Mutating an antibody Fv at its interface with PhoP

The target is the two-component system alkaline phosphatase synthesis response regulator PhoP from Mucilaginibacter.

Target sequence: MKTALIIEDDKDTLDILGYIVNDIGLKNVNSRTILTTHEIYELSPHIILLDHFLNMKLGDNLCLKIKSDPAIKHIPVIMLSTHLNIEVIAKKSLADTYLAKPFDIGDLTGLINTFII

Starting Fv, numbered sequentially along each chain: VH: QVQLVQSGGGVVQPRRSLRLSCAASGFTISSYSMHWVRQAPGKGLEWVAVIYSNRGTKYYADSVKGRFTVSRDNSKNTLYLQMNSLRAEDTSVYYCARLPTLKVGPKPPKKQTDTWGQGTLVTVSS VL: QPVLTQPPSASGSPGQRVTISCSGSSSNFIILGVNWYQQLPGTAPKLLIYSNNQRASGVPDRFSGSKSGTSASLAISGLQSEDEAVYYCAAAILGGLITFVFGGGTKLTVL

All structures and binding outcomes described here come from computation, not experiment.

The first variant combines VH I29V and VH R55E and is predicted to improve binding over the starting Fv. In CDR-H2, Arg55 hydrogen bonds to target Thr97, Tyr98 and Asp107 and lies against Leu111, whereas Glu55 rests on the target helix at Gly110 and Thr114. VH position 29 makes no lasting contact with either side chain, so position 55 is the likelier cause, although the exchanged contacts do not make the gain obvious. This variant becomes the reference.

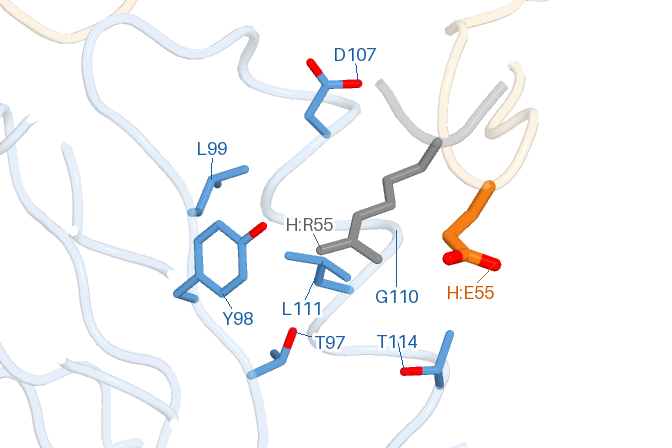
VH R55E near target Thr97, Tyr98, Asp107, Gly110 and Thr114, with the old side chain gray, the new one orange and target residues blue. Dashes in these pictures mark polar contacts in a single prediction; the text follows the consensus of the predictions, so the two can differ.

Introducing VH Y52L with VL L94T is predicted to impair binding severely. The CDR-H2 tyrosine covers target Asp104 and Gly106, while leucine shifts to Ile105 and Gly106. A flat ring may fit better over glycine, which has no side chain. In CDR-L3, Thr94 still meets target Tyr19 but offers less nonpolar surface than leucine. The reference is unchanged.

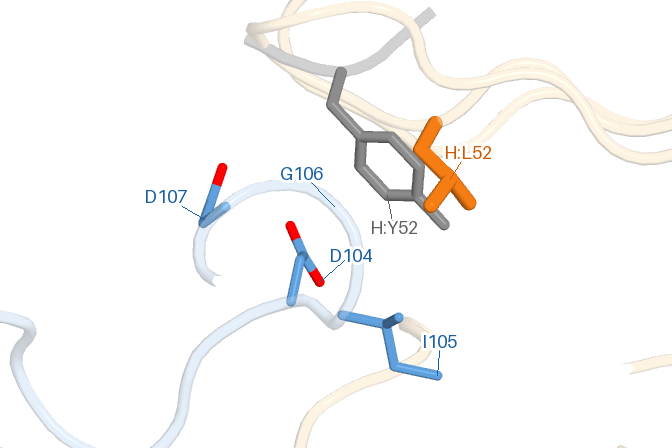
VH Y52L beside target Asp104, Ile105, Gly106 and Asp107.

VH S33L and VH S53L together are predicted to impair binding greatly, and both are discarded. Ser33 in CDR-H1 hydrogen bonds to target Asp104, and Ser53 in CDR-H2 sits near Asp107. Bulky, nonpolar leucines may crowd these carboxylates, but the variant cannot be placed reliably on the target, so its contacts are unknown.

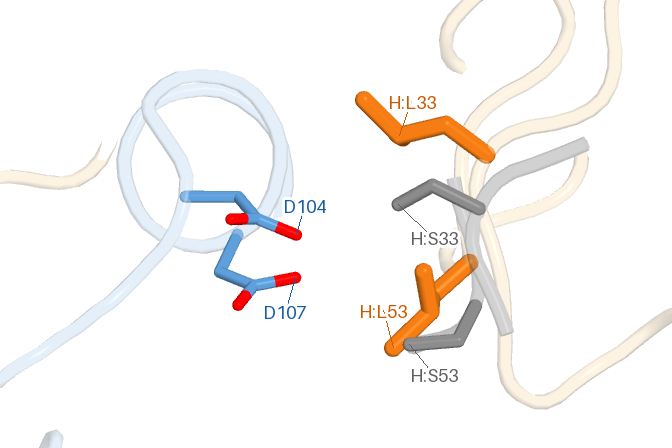
VH S33L and VH S53L with target Asp104 and Asp107.

Two CDR-H3 mutations, VH P100V and VH L102H, are predicted to improve binding. Position 100 stays clear of the target, and His102 only grazes Ile16 and Asp104, much as leucine grazed Asp104 and Ile105. Elsewhere, VL Ile30 gains contact with target Tyr19, while VH Ser33 loses its hydrogen bond. Direct contacts explain little, but removing proline may let the loop settle differently. Both mutations enter the reference.

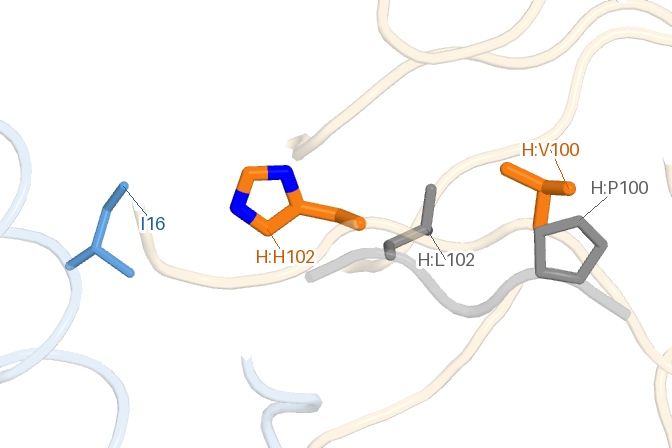
VH L102H and VH P100V with target Ile16.

With VH N54S and VH H102Y, binding is predicted to improve greatly. Ser54 in CDR-H2 keeps the backbone hydrogen bond to target Asp107 and adds one through its hydroxyl. Tyr102 settles against target Ile16 and Ile105, plausibly burying nonpolar surface that the smaller histidine left exposed. Either change could contribute, and this variant is the new reference.

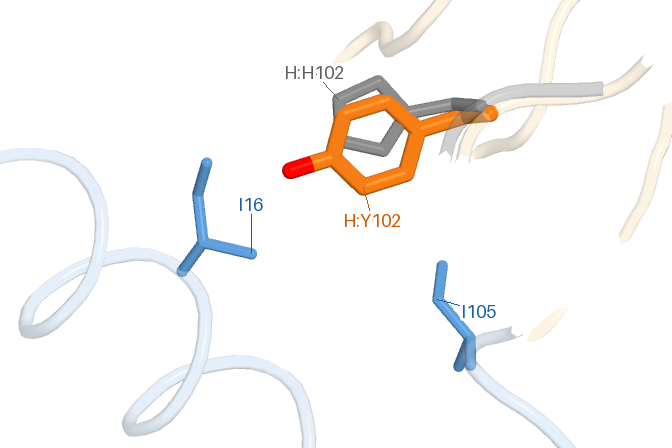
VH H102Y beside target Ile16 and Ile105.

The pairing of VH T57S and VH P106F is predicted to impair binding. Pro106 in CDR-H3 nestles against target Thr82, Lys101 and Pro102, but phenylalanine retains only Thr82. The compact, rigid proline may suit these target loops better. Position 57 in CDR-H2 is peripheral with either side chain. Neither mutation is kept.

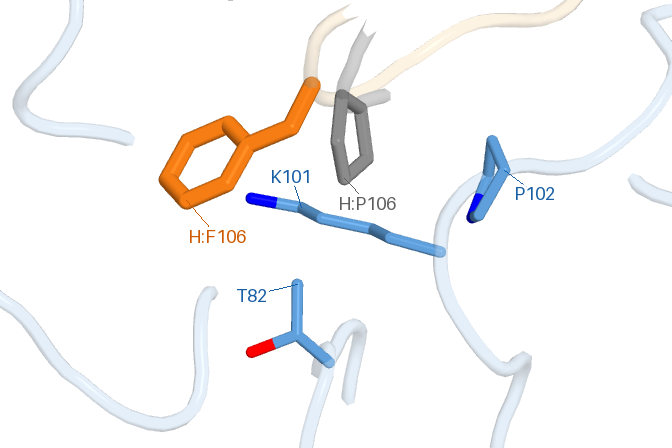
VH P106F near target Thr82, Lys101 and Pro102.

VH P106L with VL L94F is also predicted to impair binding and is set aside. Leu106 reaches only target Pro102, again covering less than proline. VL Leu94 spans target Tyr19 and Ile20, whereas phenylalanine loses Ile20. At both positions, a larger hydrophobic side chain appears to fit less closely.

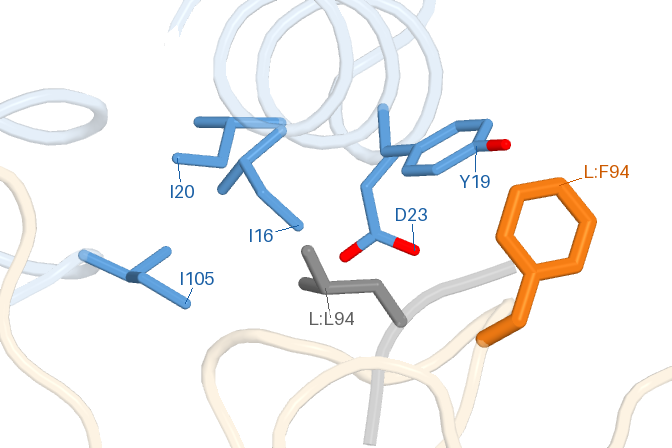
VL L94F among target Ile16, Tyr19, Ile20, Asp23 and Ile105.

Binding is predicted to be impaired by VH G105T plus VL L94I. Threonine brings CDR-H3 into firmer contact with target Pro102 but may restrict a backbone that glycine leaves flexible. Ile94 keeps target Tyr19 and trades Ile20 for Asp23 and Ile105, suggesting that branching matters even at equal size. The reference stands.

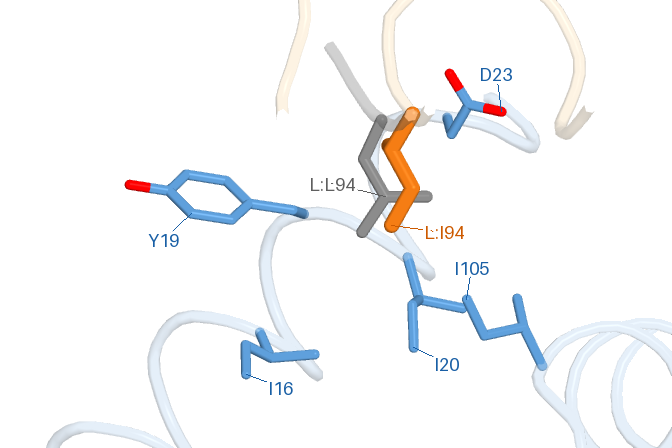
VL L94I among target Ile16, Tyr19, Ile20, Asp23 and Ile105.

Combining VH S54K and VL G96R is predicted to leave binding about the same. Lys54 gives up the hydroxyl bond to target Asp107, but keeps the backbone bond and lies along Leu99 and Asp107. In CDR-L3, Arg96 loses the backbone hydrogen bond that glycine makes to target Asp23. Neither positive charge forms a salt bridge with its neighboring aspartate, and neither mutation is adopted.

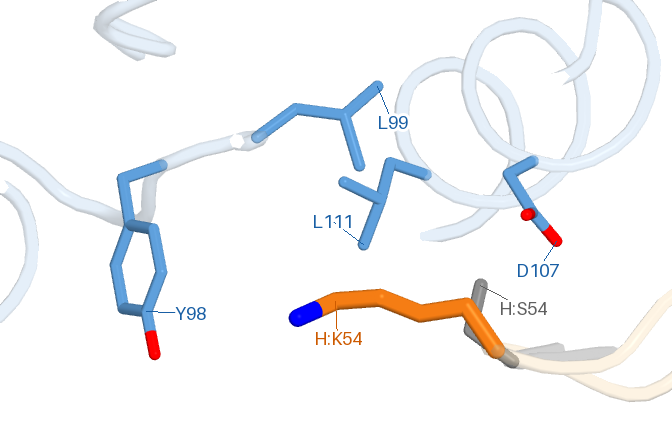
VH S54K near target Tyr98, Leu99, Asp107 and Leu111.

A variant carrying VH Y52V and VL G95S is predicted to impair binding. Val52 touches target Gly106 but no longer covers Asp104, and nearby VH Glu55 loses Gly110 and Thr114. Ser95 preserves the CDR-L3 backbone bond to target Asp23, so the missing tyrosine ring is the more probable cause. The reference is retained.

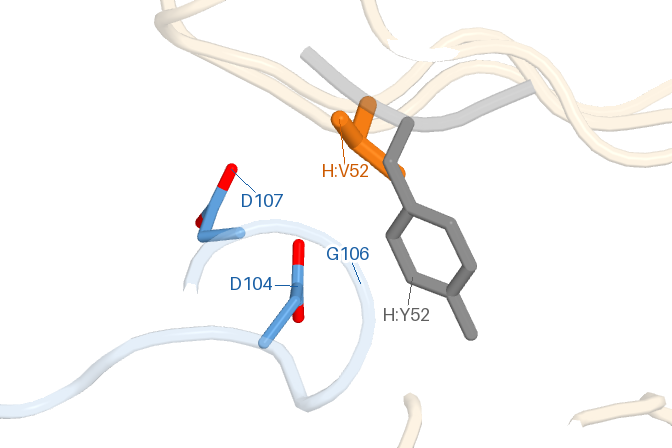
VH Y52V beside target Asp104, Gly106 and Asp107.

Little change in binding is predicted for VH E55K with VL G96A. Glu55 lies across target Gly110, Leu111 and Thr114, while lysine keeps only Leu111. Ala96, like arginine, loses the backbone bond to target Asp23. Tolerance of the charge reversal suggests that position 55 does not need to be acidic. The reference stays in place.

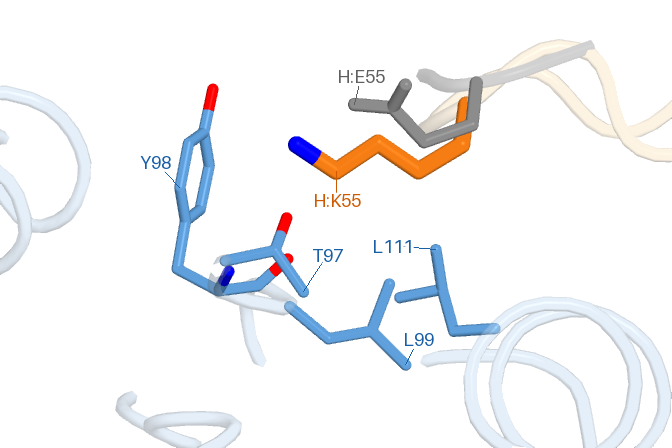
VH E55K near target Thr97, Tyr98, Leu99 and Leu111, with the old binder overlaid on the new pose.

VH T101G and VH K103V are together predicted to impair binding sharply and are dropped. Gly101 loses a marginal contact with target Asp104. Val103 meets Pro102, Phe103 and Asp104 just as lysine does, but removes a positive charge beside the aspartate. VH Ser53 and Ser54 also lose their hydrogen bonds to target Asp107, so changes in CDR-H3 may disturb the seating of CDR-H2.

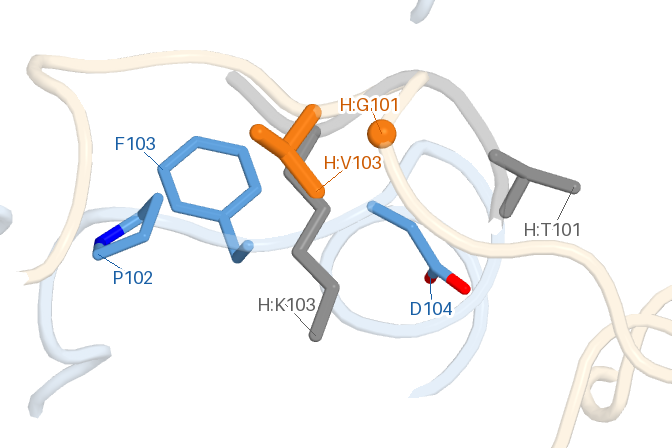
VH K103V and VH T101G with target Pro102, Phe103 and Asp104.

For VH Y52W with VL L94P, binding is predicted to be strongly impaired. Tryptophan covers target Asp104 and Gly106 as tyrosine does, whereas Pro94 loses Tyr19 and Ile20 and only brushes Asp23. This points toward the proline, which may also distort CDR-L3, though it does not clear the tryptophan. Neither is carried forward.

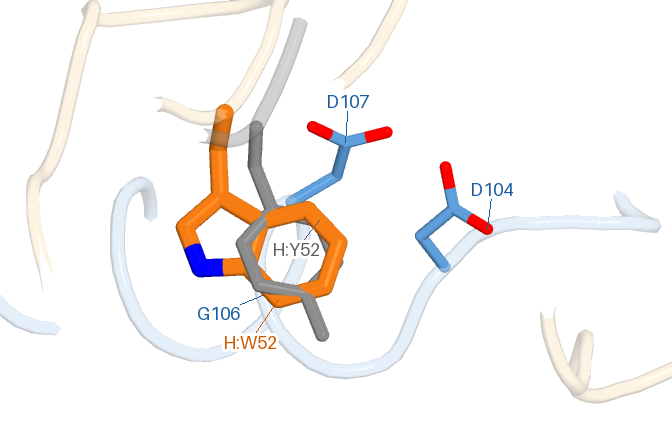
VH Y52W beside target Asp104, Gly106 and Asp107.

VH S53T combined with VH Y102F is predicted to impair binding, leaving the reference unchanged. Thr53 loses the backbone bond to target Asp107, and neighboring Ser54 loses its bonds too. Phe102 slips away from target Ile16 and only skims Asp104 and Ile105. The tyrosine hydroxyl may help position the ring, or the added methyl at position 53 may displace CDR-H2.

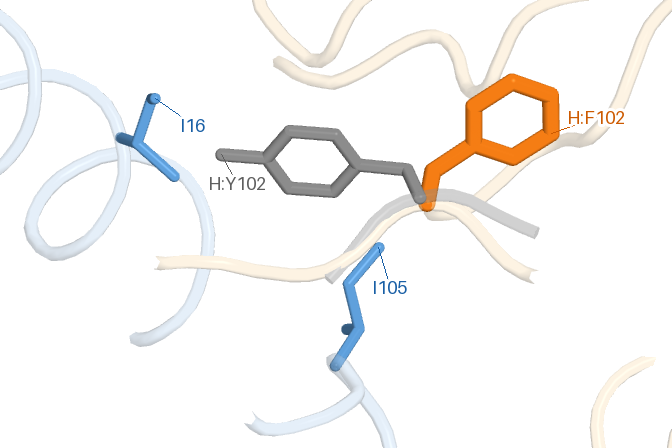
VH Y102F beside target Ile16 and Ile105.

The best design overall is therefore the reference established by VH N54S and H102Y. It carries VH I29V, N54S, R55E, P100V and L102Y with the original VL. Its interface is modelled with confidence, and it is predicted to bind far better than the starting Fv.

Final Fv: VH: QVQLVQSGGGVVQPRRSLRLSCAASGFTVSSYSMHWVRQAPGKGLEWVAVIYSSEGTKYYADSVKGRFTVSRDNSKNTLYLQMNSLRAEDTSVYYCARLVTYKVGPKPPKKQTDTWGQGTLVTVSS VL: QPVLTQPPSASGSPGQRVTISCSGSSSNFIILGVNWYQQLPGTAPKLLIYSNNQRASGVPDRFSGSKSGTSASLAISGLQSEDEAVYYCAAAILGGLITFVFGGGTKLTVL

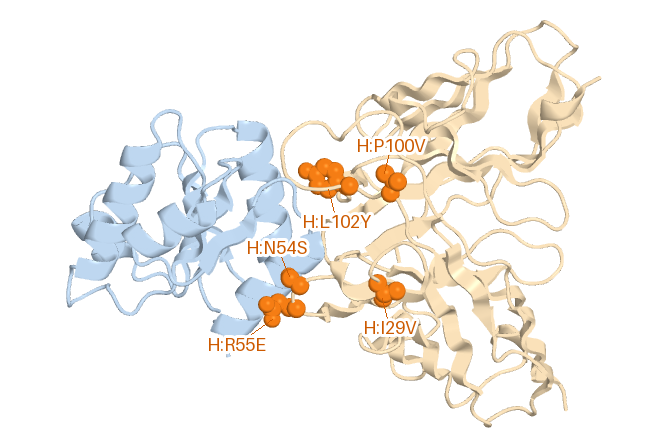
The final complex, with the target pale blue, the binder pale orange and side chains that differ from the start as orange spheres.

Because mutations were made in pairs, individual preferences remain inferences. On the target's nonpolar surface, the predictions favor tyrosine at VH 102 against Ile16 and Ile105, and leucine at VL 94 against Tyr19 and Ile20. Around target Asp104 to Asp107, they favor tyrosine at VH 52, serine at VH 53 and a backbone hydrogen bond from VH 54. Along the target loops, they favor VH Lys103 beside Asp104, the VH Val104 backbone paired with Phe103, and VH Pro106 against Thr82, Lys101 and Pro102. VH 54, VH 55 and VL 96 appear more tolerant, though positive charges there bring no predicted gain. The changes to avoid are bulkier residues at VH 33, 53, 105 and 106, replacement of VH Tyr52 or VL Leu94, and joint loss of VH Thr101 and Lys103.